Biochemist: The target is the twitching motility protein PilT from Acidianus: MECKCLDTDMLIDFLRGKKEAVNYIEKNKGFSLKTTVVNLFELYYGSFLRGKGKEEVDALKDALDILEFRYPEEAGKEFAELSKNGEIIDVRDLLIGVIARENGCTIVTGNAKHFSRINGLKVENYKEIR

The starting design is a 77-residue minibinder: SQYLKFLIPRLYVGLRMVIDAGPGDSKDLIVEKFLKVRDQILQEVKDDPDLTEAEKREFTREIRKKAEELIAKFRNQ

Modelled complex:
Amino acid sequence: MECKCLDTDMLIDFLRGKKEAVNYIEKNKGFSLKTTVVNLFELYYGSFLRGKGKEEVDALKDALDILEFRYPEEAGKEFAELSKNGEIIDVRDLLIGVIARENGCTIVTGNAKHFSRINGLKVENYKEIR
Amino acid sequence: SQYLKFLIPRLYVGLRMVIDAGPGDSKDLIVEKFLKVRDQILQEVKDDPDLTEAEKREFTREIRKKAEELIAKFRNQ
């Protein structure tokens, strides 16, 4: 079964009611929609910095299947390979991408360039859906 | 369903956006504006060609129930 792993920026846009994110969810309600614990961490971090919005993040957590981090060897290998090639990637994006790849998910993000560097990862930009 | 669960966070955000947009508004006015947001979401459910009539009834009931819970919580703060 194909799954969609929703990146933090996609989830934030959805919470804000942005048309592209809302339409993506509506169009793709037949797929398994997931996110990672790293994405969830980023959402909670943002809510605690603002001092509000925890309840919205809790509701998203309940709506999504949350992918655990179970791939330290795979992530370490990918990060080392990118580093040896002189490619800079945020470690959070690296972890998110590896978790999505190891679960056979397409990562859904507005930052496709960052994720396209991860070998074998399918990437979809929700802002470019026709 | 998973889709219904996605509509719930939109209610939370809808209430927060109405509160933030009208910092001087009374609680009654904020609730009135929030109910318009709820009704927009309900209309999206009614218009969804991929939902069965049974799903539309269930989603409408659950969205209204959650909206009433949010209103009650808001009035008690």

Where do they meet?

Structural biologist: The binder's first helix covers a hydrophobic patch including target Phe14, Ile25, Leu33, Leu60 and Leu64. Target Glu26, Lys29, Lys52, Glu55 and Glu56 form a charged rim. Every structure and binding outcome here comes from computation, not experiment. Each variant is compared with the template, the best design so far.

Biochemist: What if binder phenylalanine 6 goes to tyrosine and arginine 16 to lysine?

Structural biologist: Phe6 sits in that patch, and Arg16 forms a salt bridge with target Glu56. The variant is predicted to bind much more weakly. No reliable pose emerges; burying a hydroxyl may be costly.

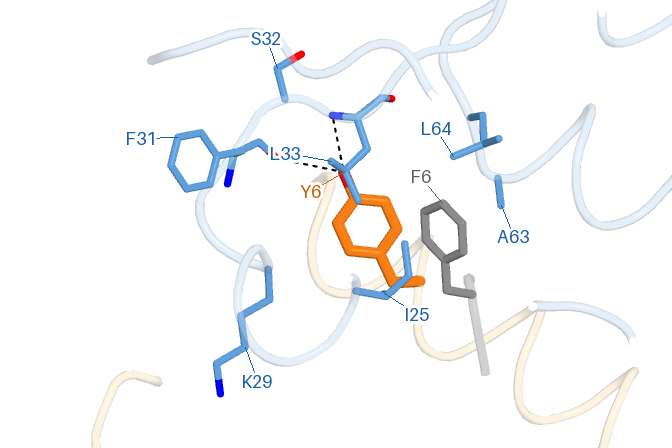
Binder phenylalanine 6 (gray) to tyrosine (orange), with target residues including Ile25, Leu33 and Leu64 in blue. Only one of the repeated predictions is pictured each time, with dashes for its possible hydrogen bonds; the text counts only contacts that most of the models share.

Biochemist: And tyrosine 3 to histidine with arginine 16 to glutamate?

Structural biologist: Tyr3 rests against target Ile25 and Lys29, while Arg16 pairs with target Glu56. These changes are predicted to impair binding. His3 keeps only the Lys29 contact, and Glu16 probably repels its acidic neighbour.

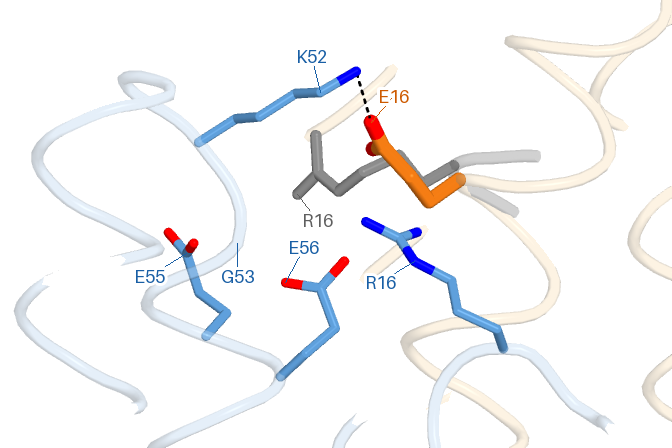
Binder arginine 16 to glutamate, with target Lys52, Glu55 and Glu56.

Biochemist: Glutamine 2 to tyrosine and arginine 16 to leucine?

Structural biologist: Gln2 hydrogen-bonds to the target backbone at Leu33 and Ala63; Arg16 supplies its salt bridge. The pair is predicted to diminish binding greatly. The binder's placement becomes uncertain, perhaps because both polar anchors are replaced.

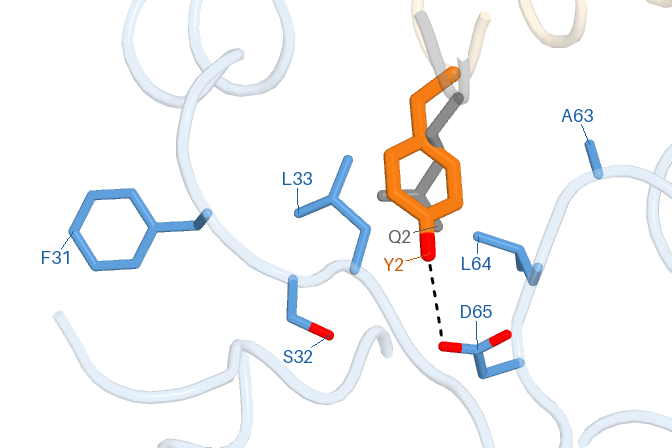
Binder glutamine 2 to tyrosine, with target Leu33 and Ala63.

Biochemist: How about lysine 5 and aspartate 20, each to leucine?

Structural biologist: Lys5 touches target Ala63, and Asp20 pairs with target Lys52. Much weaker binding is predicted, with no dependable pose. Leucine cannot form the salt bridge, which may contribute.

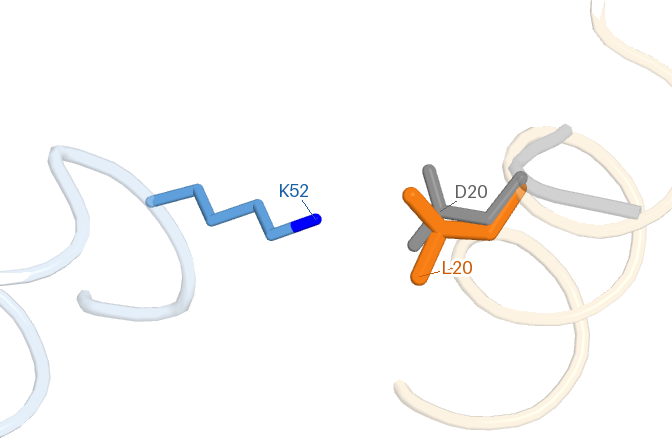
Binder aspartate 20 to leucine, overlaid on the template's pose, with target Lys52.

Biochemist: Glutamine 2 to glutamate, plus arginine 16 to proline?

Structural biologist: The originals hold the target's backbone and Glu56, respectively. This variant is predicted to bind far more weakly. Its contacts are unresolved, but proline lacks arginine's charge and probably distorts the helix.

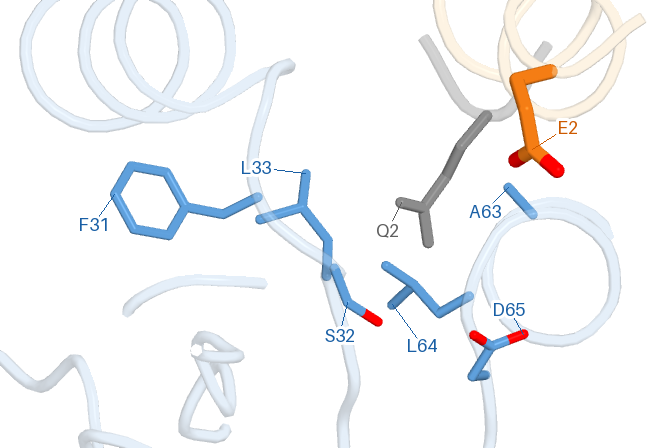
Binder glutamine 2 to glutamate, with target Leu33, Ala63 and Asp65.

Biochemist: What about arginine 10 to methionine and tyrosine 12 to aspartate?

Structural biologist: Arg10 leans on target Phe14, and Tyr12 on target Glu55, Glu56 and Ala59. The changes are predicted to impair binding severely. No trustworthy arrangement results; aspartate would plausibly be repelled by those glutamates.

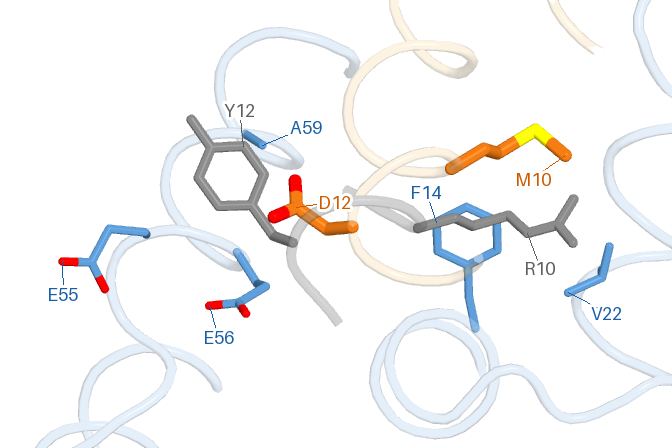
Binder arginine 10 to methionine and tyrosine 12 to aspartate, with target Phe14, Glu55 and Glu56.

Biochemist: Lysine 5 to asparagine and aspartate 48 to glutamine?

Structural biologist: Lys5 meets target Ala63. Asp48, in a loop, pairs with target Lys29 but lies near target Glu26. The variant is predicted to bind more weakly. Asn5 and Gln48 still touch Ala63 and Lys29, but the salt bridge goes, and binder Gln2 and Phe6 lose their Ala63 contacts. These losses may outweigh the relieved repulsion.

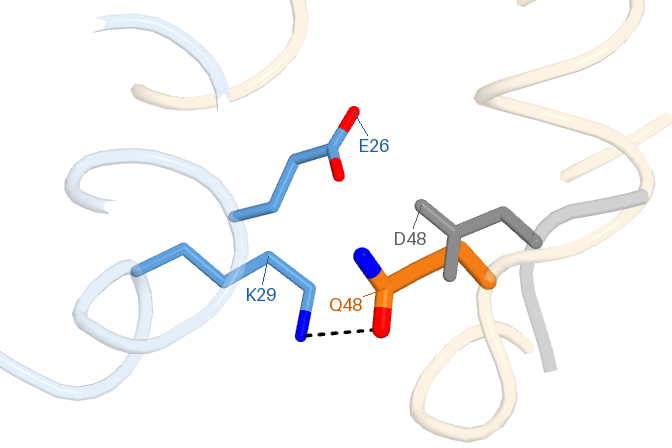
Binder aspartate 48 to glutamine, with target Glu26 and Lys29.

Biochemist: Methionine 17 to leucine and glutamate 68 to arginine?

Structural biologist: Met17 grazes the target's Arg16; Glu68, in the third helix, has no lasting target contact. This variant is predicted to bind more tightly and becomes the template. Leu17 only brushes target Arg16 and Gly17, and binder Pro9 gains target Ala63. The contacts hardly explain the gain.

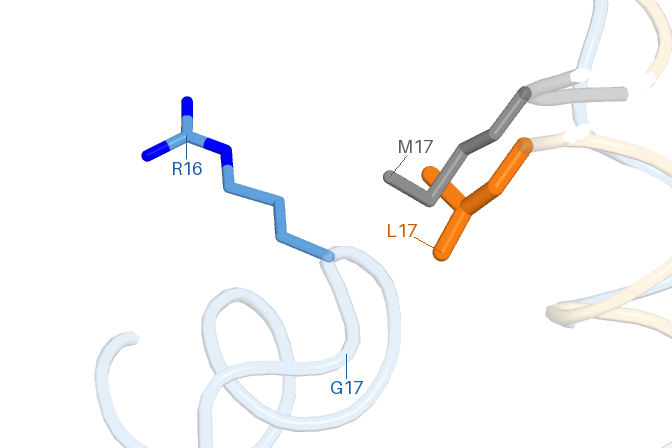
Binder methionine 17 to leucine, with target Arg16 and Gly17.

Biochemist: What of lysine 5 to glutamate with valine 13 to arginine?

Structural biologist: Lys5 contacts target Ala63, and Val13 target Leu15. The combination is predicted to diminish binding sharply, leaving no convincing pose. A long, charged arginine may fit poorly beside that leucine.

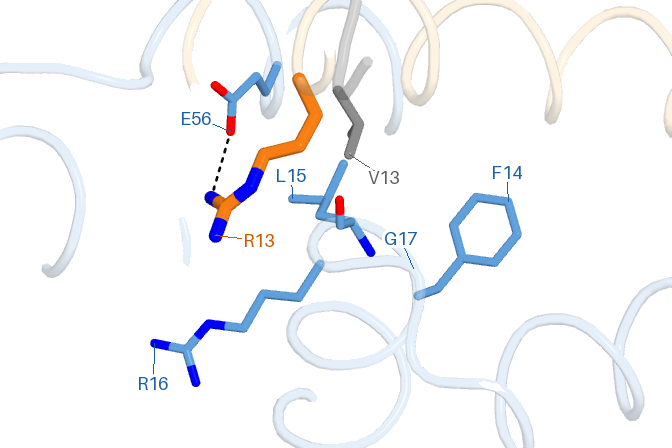
Binder valine 13 to arginine, with target Phe14, Leu15 and Glu56.

Biochemist: Tyrosine 3 to glutamate and leucine 17 to threonine?

Structural biologist: Tyr3 now lies against target Glu26 and Lys29; Leu17 skims target Arg16 and Gly17. Binding is predicted to be far weaker. Glu3 retains only Lys29, Thr17 makes no stable contact, and binder Phe6 loses target Leu60. The tyrosine ring may help seat the helix.

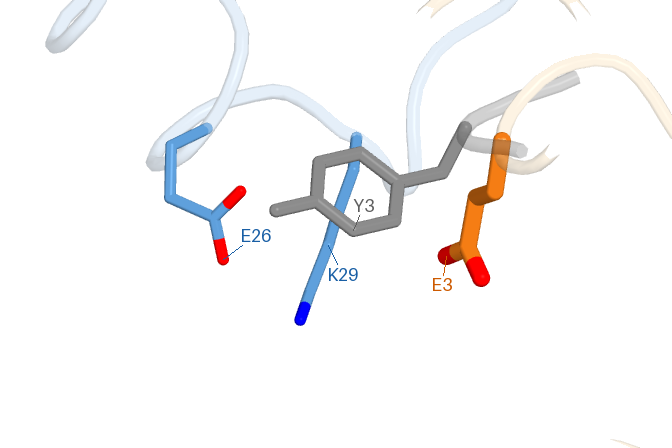
Binder tyrosine 3 to glutamate, with target Glu26 and Lys29.

Biochemist: Proline 9 to glutamine and valine 13 to methionine?

Structural biologist: Pro9 nestles among target Phe14, Ala59, Leu60 and Ala63; Val13 meets target Leu15. These changes are predicted to impair binding greatly. Gln9 hydrogen-bonds to the backbone of target Glu56, a residue Met13 also reaches, but binder positions 6 and 9 both lose Leu60 and Ala63. Larger side chains may lift the helix off the patch.

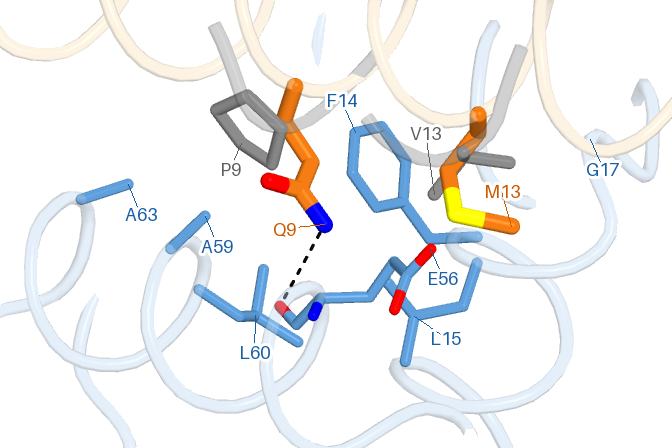
Binder proline 9 to glutamine and valine 13 to methionine, with target Phe14, Leu15, Glu56 and Leu60.

Biochemist: Proline 9 to valine and lysine 36 to alanine?

Structural biologist: Pro9 occupies that same hydrophobic spot; Lys36, in the second helix, has no persistent target contact. The pair is predicted to boost binding greatly, and both changes join the template. Val9 keeps target Phe14, Ala59 and Leu60, while Ala36 stays off the interface. No added contact explains this. Valine may steady the helix by restoring the backbone hydrogen-bond donor that proline lacks, though neither change is tested alone.

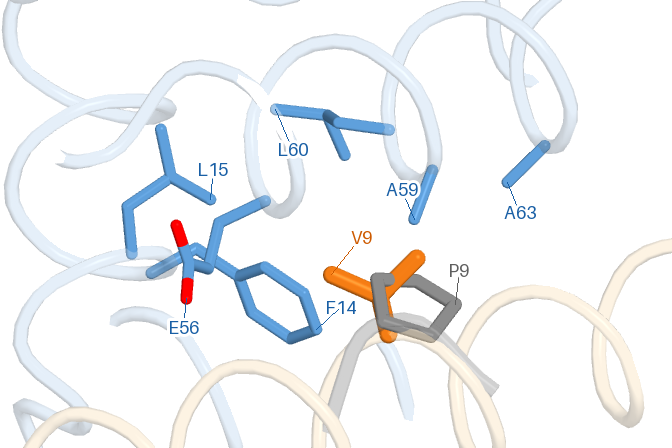
Binder proline 9 to valine, with target Phe14, Ala59 and Leu60.

Biochemist: And glutamine 2 to leucine with phenylalanine 6 to valine?

Structural biologist: Gln2 grips the target backbone, and Phe6 fills the patch. The variant is predicted to bind much more weakly. Leu2 touches target Ala63 without hydrogen bonding, and Val6 scarcely reaches target Phe14, Ile25 and Ala63, probably leaving a cavity.

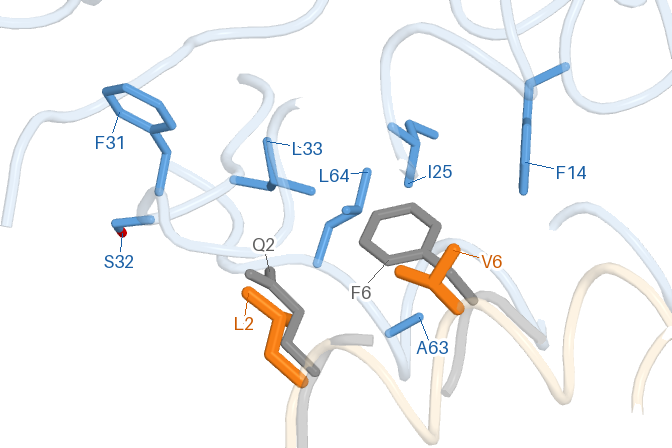
Binder glutamine 2 to leucine and phenylalanine 6 to valine, with target Phe14, Ile25, Leu33 and Ala63.

Biochemist: Glutamine 2 to methionine and leucine 51 to alanine?

Structural biologist: Gln2 bonds to target Leu33 and Ala63; Leu51, in a loop, brushes target Lys29. This is predicted to diminish binding. Met2 still touches Leu33, Ala51 loses contact, and binder Tyr3 leaves target Ile25. Packing alone seems not to replace the hydrogen bonds.

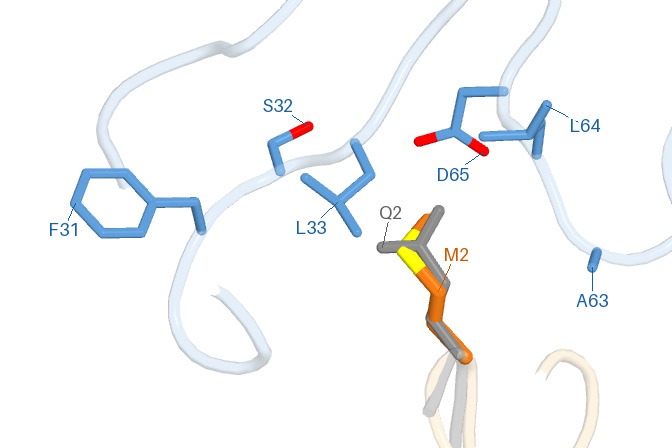
Binder glutamine 2 to methionine, with target Leu33 and Ala63.

Biochemist: Aspartate 20 to alanine and leucine 51 to arginine?

Structural biologist: Asp20 pairs with target Lys52, and Leu51 grazes target Lys29. The variant is predicted to bind more weakly. Arg51 remains marginal and Ala20 loses the salt bridge. New contacts from binder Lys5 and Arg16 to target Asp62 and Leu15 apparently fail to compensate.

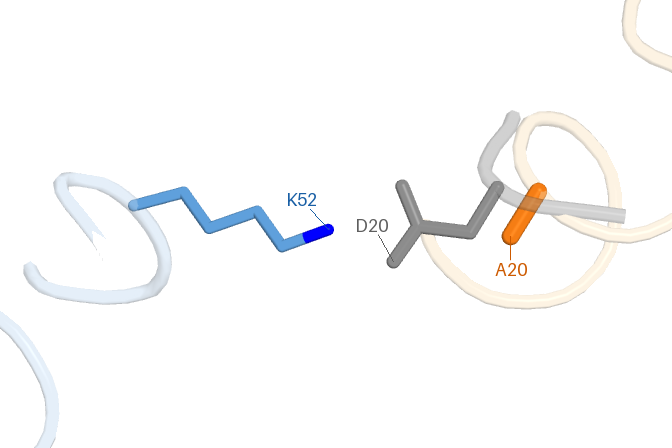
Binder aspartate 20 to alanine, with target Lys52.

Biochemist: How about valine 9 to leucine and arginine 16 to threonine?

Structural biologist: Val9 sits against target Phe14, Ala59 and Leu60; Arg16 pairs with target Glu56. The changes are predicted to impair binding severely. Leu9 adds target Leu15, but Thr16 forms no salt bridge, and binder Phe6 and Tyr12 shed contacts. Crowding and lost charge may both contribute.

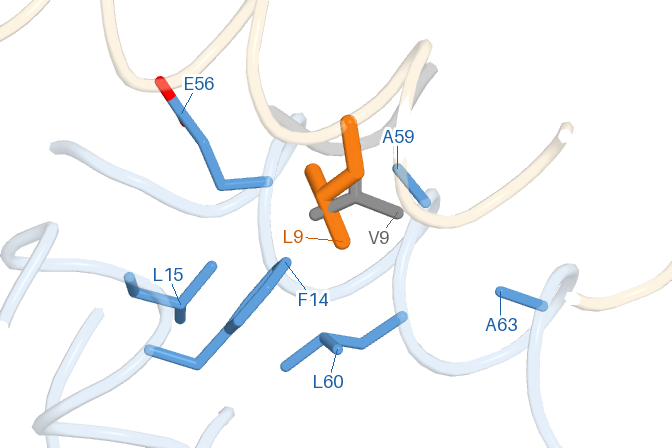
Binder valine 9 to leucine, with target Phe14, Leu15, Ala59 and Leu60.

Biochemist: Phenylalanine 6 and aspartate 48, each to tyrosine?

Structural biologist: Phe6 spans the patch, and Asp48 pairs with target Lys29. This variant is predicted to bind far more weakly. Tyr6 hydrogen-bonds to target Glu26 and abandons target Leu33, Leu60, Ala63 and Leu64, suggesting that its hydroxyl draws the ring toward the rim. Tyr48 touches Lys29 without a salt bridge.

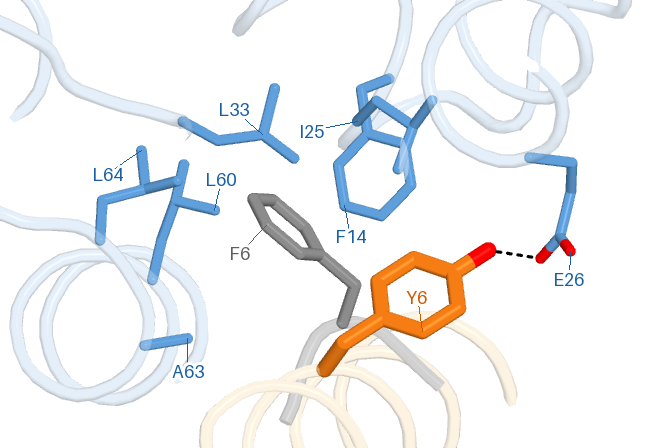
Binder phenylalanine 6 to tyrosine, with target Phe14, Ile25, Glu26 and Leu60.

Biochemist: Which design comes out best?

Structural biologist: The one carrying methionine 17 to leucine, glutamate 68 to arginine, proline 9 to valine and lysine 36 to alanine. It is predicted to bind much more tightly than the start, with a confidently modelled interface: SQYLKFLIVRLYVGLRLVIDAGPGDSKDLIVEKFLAVRDQILQEVKDDPDLTEAEKREFTREIRKKARELIAKFRNQ

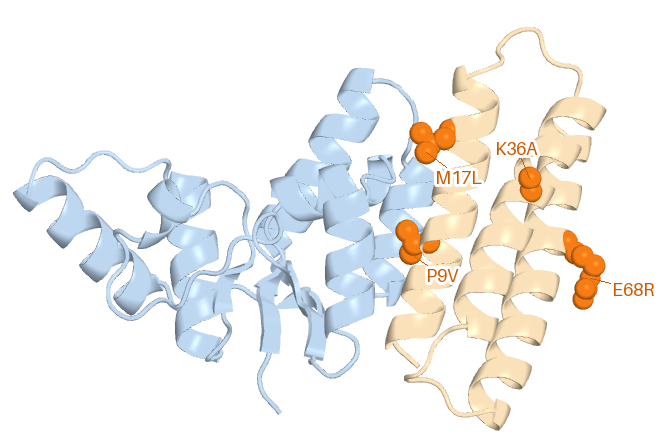
The final complex, with the target pale blue, the binder pale orange and changed side chains as orange spheres.

Biochemist: What does this target want from a binder?

Structural biologist: Changes come in pairs, so individual preferences are inferences. The predictions favor a binder helix with phenylalanine at 6 and compact valines at 9 and 13 on the hydrophobic surface, flanked by Tyr3 and Tyr12, with Gln2 bonding to the target backbone. They also favor complementary charges around the rim: binder Arg16 to target Glu56, binder Asp20 to target Lys52, and binder Asp48 to target Lys29. They disfavor a hydroxyl or small side chain at 6, bulkier residues at 9 and 13, acids replacing the tyrosines, and giving up those hydrogen bonds or salt bridges.